Student: Which surface does this helical minibinder cover on its target, a NifU-family SUF system FeS assembly protein from Rhodospirillales?

Target: MSGAADVGDLYQRLIMERARAPLHAGRPARFDAEAEGDNPMCGDRVHLRLSCAGGAIGEVWHETRGCAICVASADLMADAVAGRSRAAAEELADAFEAMVATGAVPDREDFSELRALSGVHEYRSRHRCATLPWQALRAALTKTMETGHGG

Starting binder: SRREELERILAILKILRDIFQEALDYVHDNFDTESEETQALMREFQRILDIFWSAIYDTEKEIDRL

Here is the predicted structure of the unmutated complex.
Amino acid sequence: MSGAADVGDLYQRLIMERARAPLHAGRPARFDAEAEGDNPMCGDRVHLRLSCAGGAIGEVWHETRGCAICVASADLMADAVAGRSRAAAEELADAFEAMVATGAVPDREDFSELRALSGVHEYRSRHRCATLPWQALRAALTKTMETGHGG
Amino acid sequence: SRREELERILAILKILRDIFQEALDYVHDNFDTESEETQALMREFQRILDIFWSAIYDTEKEIDRL
């Protein structure tokens, strides 16, 4: 049976800590782009706001209503993408989504805390909980490109 | 002892969590996830799972303080 990938892997202590006391939850007074994501299958909803400086992501803030996995994923994502270029953040999103789909943790130094979510791959019902914040991130990043081009 | 009592509660909470996670997976895999009724059921199972995970976390923290 799949005892090695039990539900304990899904709710590691880091996930619960970030879900209960997120470091990046809130509504900033100023931001350069925003986007929302929702998942009707689990009721999760994410609202991201981000700032940009010099072609890089500054700060990312989220207002997330949902399960512990979704809140923790949003909060860990905000840590991981701060200071990165849009291209690097998109590449990180690709790697994270691949980890959720396959369970294989990328051999990358920037995945140390994100690896806490690798257990999600065993539970197809929970995949969208983990990936929803990253989909909202892509939408927000797209809006920064449109604004820059549309201007 | 207090530790023994909390460890027994923790074991029961983990069993219940595992049962509800199995139920959620079954619904996800075998029901029409585009159906409103299925989505509502999945949301209820997720809400219940979060309650058990919160209780498990609190119980583990209490054991740590012993």

Tutor: It covers the helix around target M16 and R20, loops bearing C42 and C67, and the Y123–R126 loop. All structures and outcomes here are computed predictions, plausible but unverified by measurement. Each mutant is compared with the baseline, the best binder so far.

Student: Binder L49, in helix 2, grazes target Y11 and R126. Is binding preserved with L49Y?

Tutor: Preserved and greatly improved, the prediction says. Tyrosine packs against target R126, its broad ring probably covering the arginine better, and binder R17 and D25 gain hydrogen bonds. This becomes the baseline.

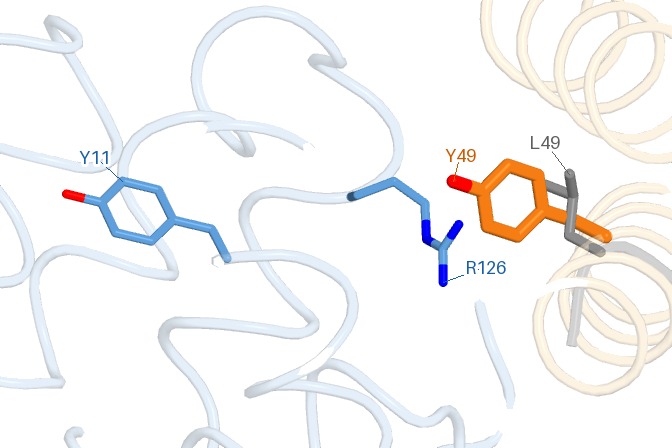
L49Y near target Y11 and R126, with old side chains gray, new ones orange and target residues blue. Throughout, dashed lines are the polar contacts of just the one model drawn; only those that persist from model to model count as bonds in the text.

Student: Binder L24, in helix 1, brushes target S125 and R126. Should I expect L24A to boost binding?

Tutor: No, expect little change. Alanine still brushes target S125, and leucine's bulk seems to contribute little. The baseline stays.

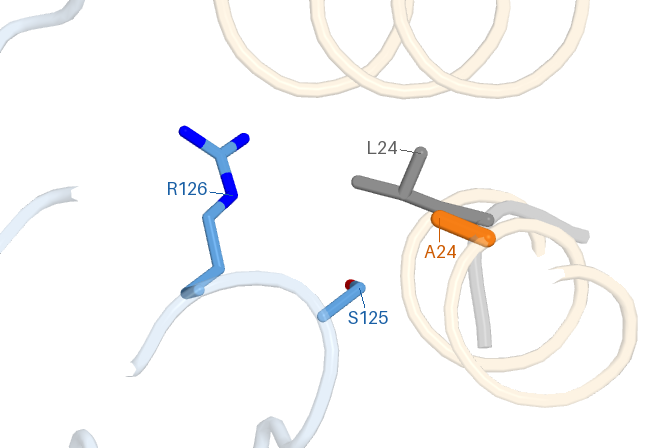
L24A near target S125 and R126.

Student: Binder D29 grazes target R124, Y49 lies against R126, and D50 contacts C67 and pairs with R126. Could D29M, Y49H and D50P weaken the interaction?

Tutor: Yes, they likely weaken it severely, leaving no reliable binding pose. Proline removes a salt bridge and may distort helix 2, though its share is uncertain.

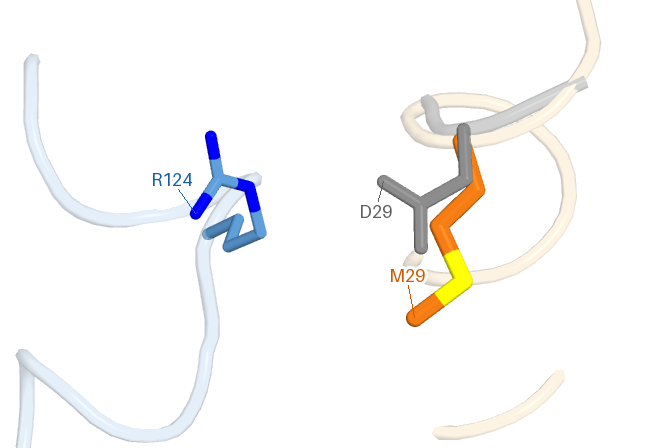
D29M overlaid on the baseline pose, near target R124.

Student: Binder D25 hydrogen-bonds to target S125, H28 rests on R124 and S125, and D58 pairs with R20. After D25N, H28N and D58T, does binding go down?

Tutor: Yes, it is predicted to go down. All three replacements only skim the target, losing those hydrogen bonds and the salt bridge. Removing acids probably suits this arginine-rich surface poorly.

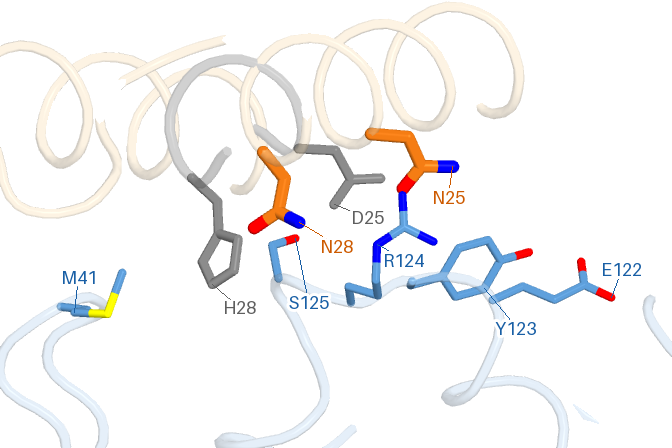
D25N and H28N near target M41 and E122–S125.

Student: Does binding survive H28Y, D50Y, W53Y and Y57K? Binder H28 and D50 meet the target's loops, W53 nestles among its Q12, I15, M16, A68 and I69, and Y57 covers R13, M16, E17 and R20.

Tutor: No, predicted binding falls sharply, and the pose becomes uncertain. Shrinking the tryptophan and putting lysine near target arginines are both plausible causes.

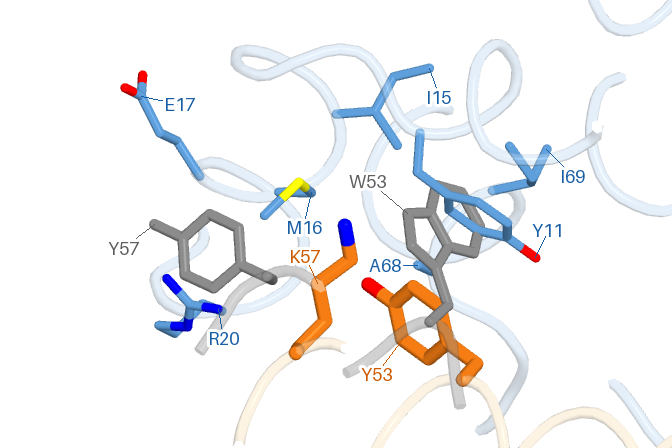
W53Y and Y57K near target I15, M16, R20 and I69.

Student: Should I expect a boost from H28F, D29E and Q46H? Binder H28 sits on target R124 and S125, D29 grazes R124, and Q46 touches C42 and C67 and hydrogen-bonds to R126.

Tutor: Yes, a boost is likely. F28 also reaches target M41, E29 still grazes R124, and H46 packs on C42 and R126 without the hydrogen bond. Burying methionine against phenylalanine may help, but no substitution is isolated. All three enter the baseline.

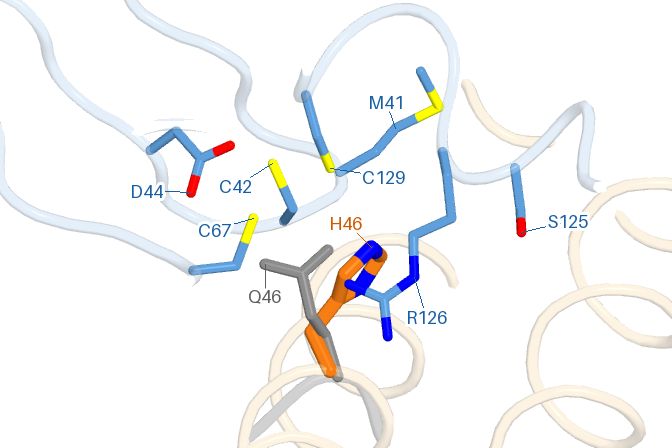
Q46H near target C42, C67 and R126.

Student: Binder R17 and E29 skim target Q12 and R124, Y57 lies across the M16 helix, and D64 pairs with R13. Could R17E, E29K, Y57L and D64R weaken binding?

Tutor: Yes, a steep loss is predicted, with no dependable pose. The new positive charges may repel target R124 and R13, and leucine offers less surface than tyrosine.

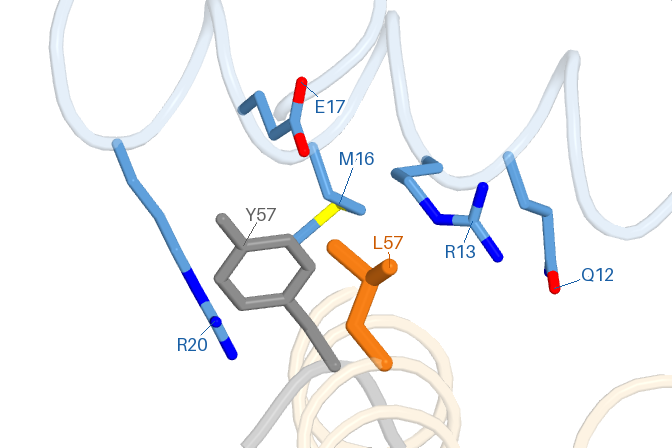
Y57L near target R13, M16, E17 and R20.

Student: Binder E7 has no lasting target contact, F28 covers target M41, R124 and S125, and S54 hydrogen-bonds to R20. Does binding drop after E7K, F28M and S54P?

Tutor: Yes, it drops far in the prediction. K7 stays clear of the target, M28 keeps only target S125, and P54 loses the hydrogen bond. Proline may also disturb helix 2, where binder Y49, D50 and W53 lose hydrogen bonds.

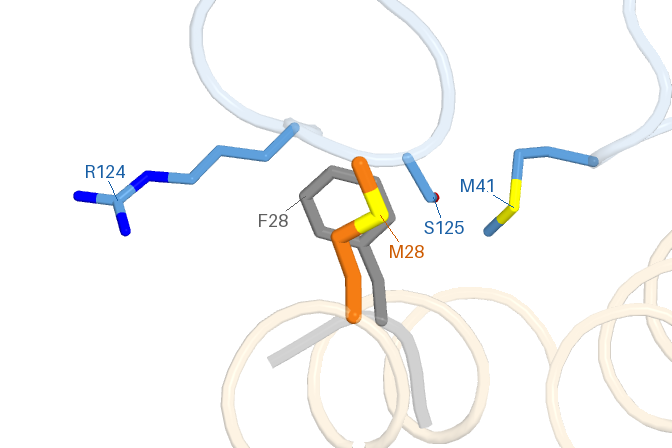
F28M near target M41, R124 and S125.

Student: Is binding preserved with K14E, L24M and F28L? Binder K14 pairs with target D9, L24 brushes S125 and R126, and F28 reaches M41.

Tutor: No, it is predicted to be much reduced, and no convincing pose emerges. Glutamate could repel target D9, while leucine may not span the patch phenylalanine covers.

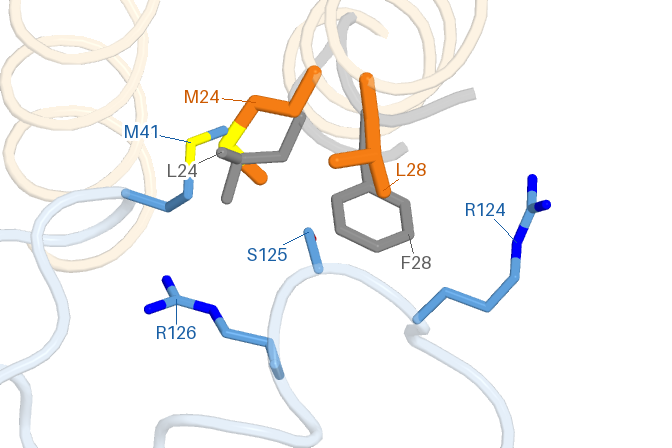
F28L and L24M near target M41 and R124–R126.

Student: Binder Q21 hydrogen-bonds to target S125 and R126, E29 skims R124, H46 contacts C42 and R126, and Y49 meets Q12 and R126. Should Q21L, E29I, H46F and Y49D boost binding?

Tutor: No, expect a major decline, without a trustworthy pose. Leucine cannot make glutamine's side-chain hydrogen bonds, which is one possible cause among several.

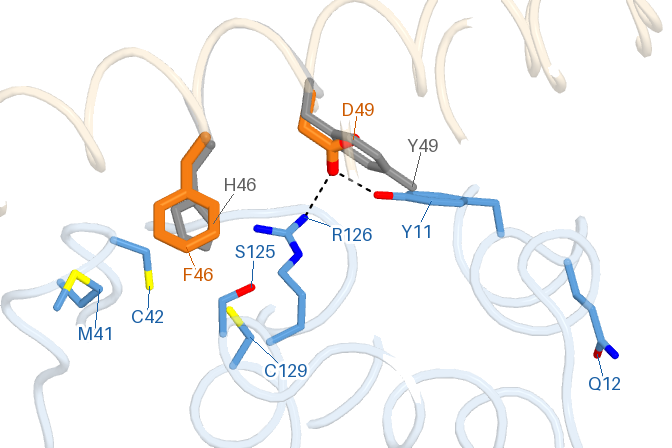
H46F and Y49D near target Q12, C42 and R126.

Student: Binder E60, late in helix 2, leans on target R13. Could E60F weaken the interaction?

Tutor: Unlikely; predicted binding stays similar. The ring touches target D9 as well as R13, but binder Y49 loses its hydrogen bond to target Q12, perhaps offsetting that. The baseline keeps glutamate.

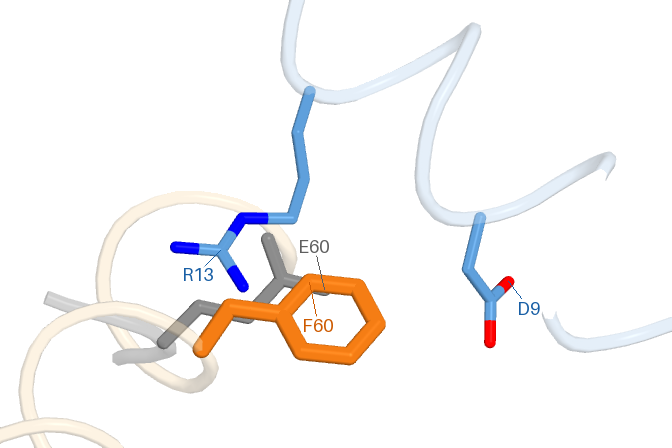
E60F near target D9 and R13.

Student: Does binding go down with L24A, Q39R, Y49L and E60F together? Binder L24 brushes target S125 and R126, Q39 rests on P40 and M41, Y49 meets Q12 and R126, and E60 touches R13.

Tutor: No, it is predicted to go up instead. A24 and L49 touch only lightly, R39 keeps glutamine's partners, and F60 adds target D9. Binder D25 gains a salt bridge and a backbone hydrogen bond with target R124, possibly reflecting a shifted fit.

L24A and E60F were each about neutral alone, but that does not prove Q39R responsible. Tyrosine at 49 appears dispensable in this setting. All four join the baseline.

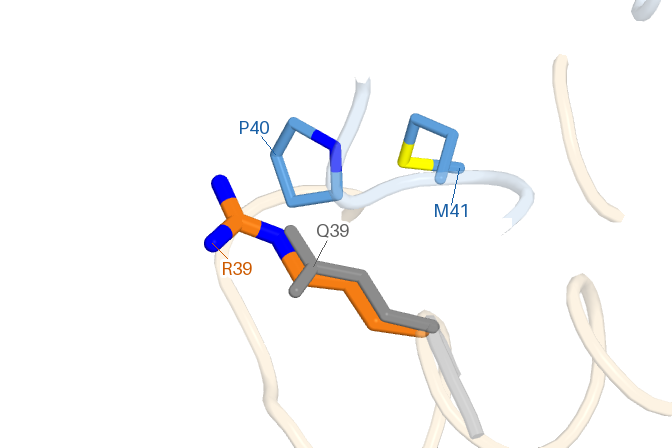
Q39R near target P40 and M41.

Student: Binder F28 and R39 flank target M41, H46 contacts C42, and Y57 covers the M16 helix. Is binding retained with F28S, R39F, H46Y and Y57R?

Tutor: No, the prediction is far poorer, with no settled pose. Losing the rings at 28 and 57 probably strips away packing, and the new arginine would face target arginines.

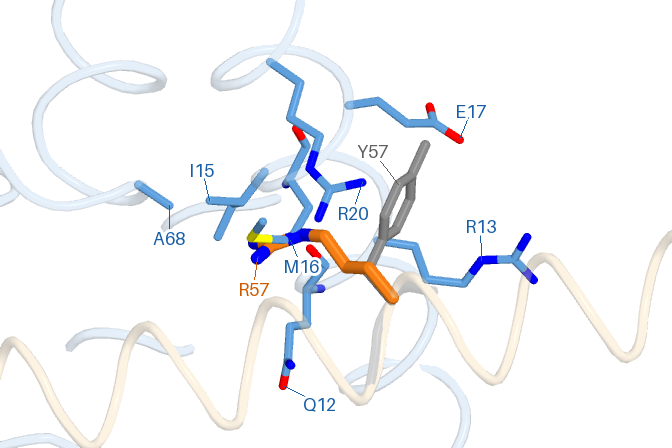
Y57R overlaid on the baseline pose, near target R13, M16 and R20.

Student: Binder K14, E29 and D50 form salt bridges with target D9, R124 and R126, respectively. Should I expect gains from K14G, E29F and D50H?

Tutor: No, expect a large decline and an unresolved pose. These charge pairs are all removed, and glycine may loosen helix 1.

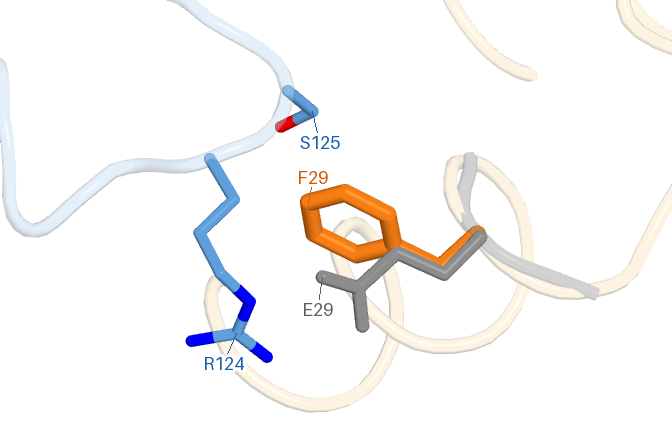
E29F overlaid on the baseline pose, near target R124 and S125.

Student: Binder M42, in helix 2, packs against target M41. Could M42Q weaken binding?

Tutor: Unlikely; it should stay similar. Glutamine keeps the contact, suggesting that a comparable length suffices here. The baseline keeps methionine.

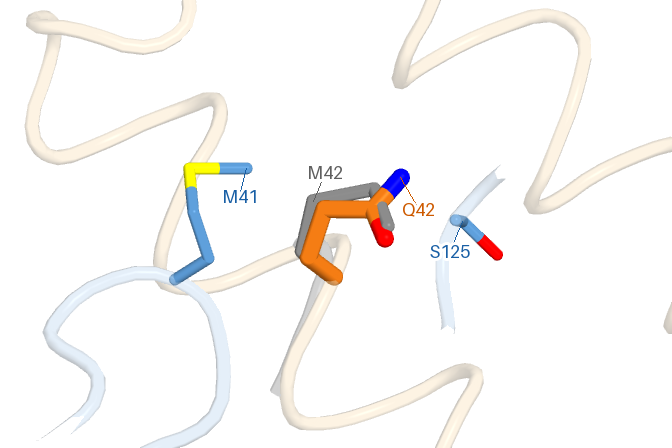
M42Q near target M41 and S125.

Student: Binder A24 grazes target S125, E29 pairs with R124, Y57 spans R13 to R20, and F60 contacts D9 and R13. After A24S, E29I, Y57H and F60D, does binding fall?

Tutor: Yes, heavily in the prediction, with no credible pose. A lost salt bridge, a smaller ring at 57 and an acid beside target D9 could each contribute.

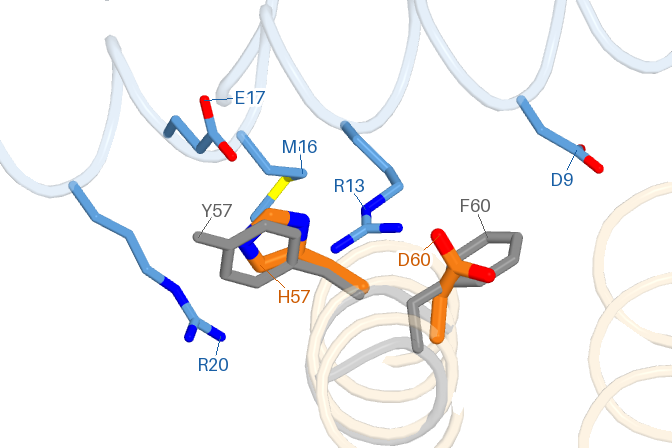
Y57H and F60D overlaid on the baseline pose, near target D9, R13, M16 and R20.

Student: Which binder is best overall?

Tutor: The one carrying L24A, H28F, D29E, Q39R, Q46H and E60F, with leucine restored at 49. It is predicted to bind far better than the start.

Final binder: SRREELERILAILKILRDIFQEAADYVFENFDTESEETRALMREFHRILDIFWSAIYDTFKEIDRL

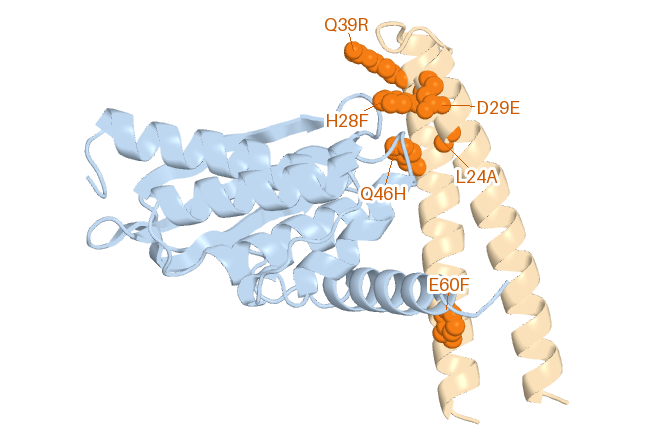
The final complex, with the target pale blue, the binder pale orange and side chains differing from the start as orange spheres.

Student: What does this target want from a binder?

Tutor: The predictions favor large aromatics: binder W53 and Y57 over the target's M16 helix, and F28 between its M41 and R124. They favor acids facing target arginines, with binder D25 and E29 at R124, D50 at R126, D58 at R20 and D64 at R13. Binder K14 complements target D9, while Q21 and S54 hydrogen-bond to target S125 and R20.

Binder positions 24, 42 and 60 tolerate some change, and 49 depends on context. The predictions disfavor helix prolines, reversed charges and losing the rings at 28, 53 or 57, though that evidence comes from combined substitutions whose individual effects remain uncertain.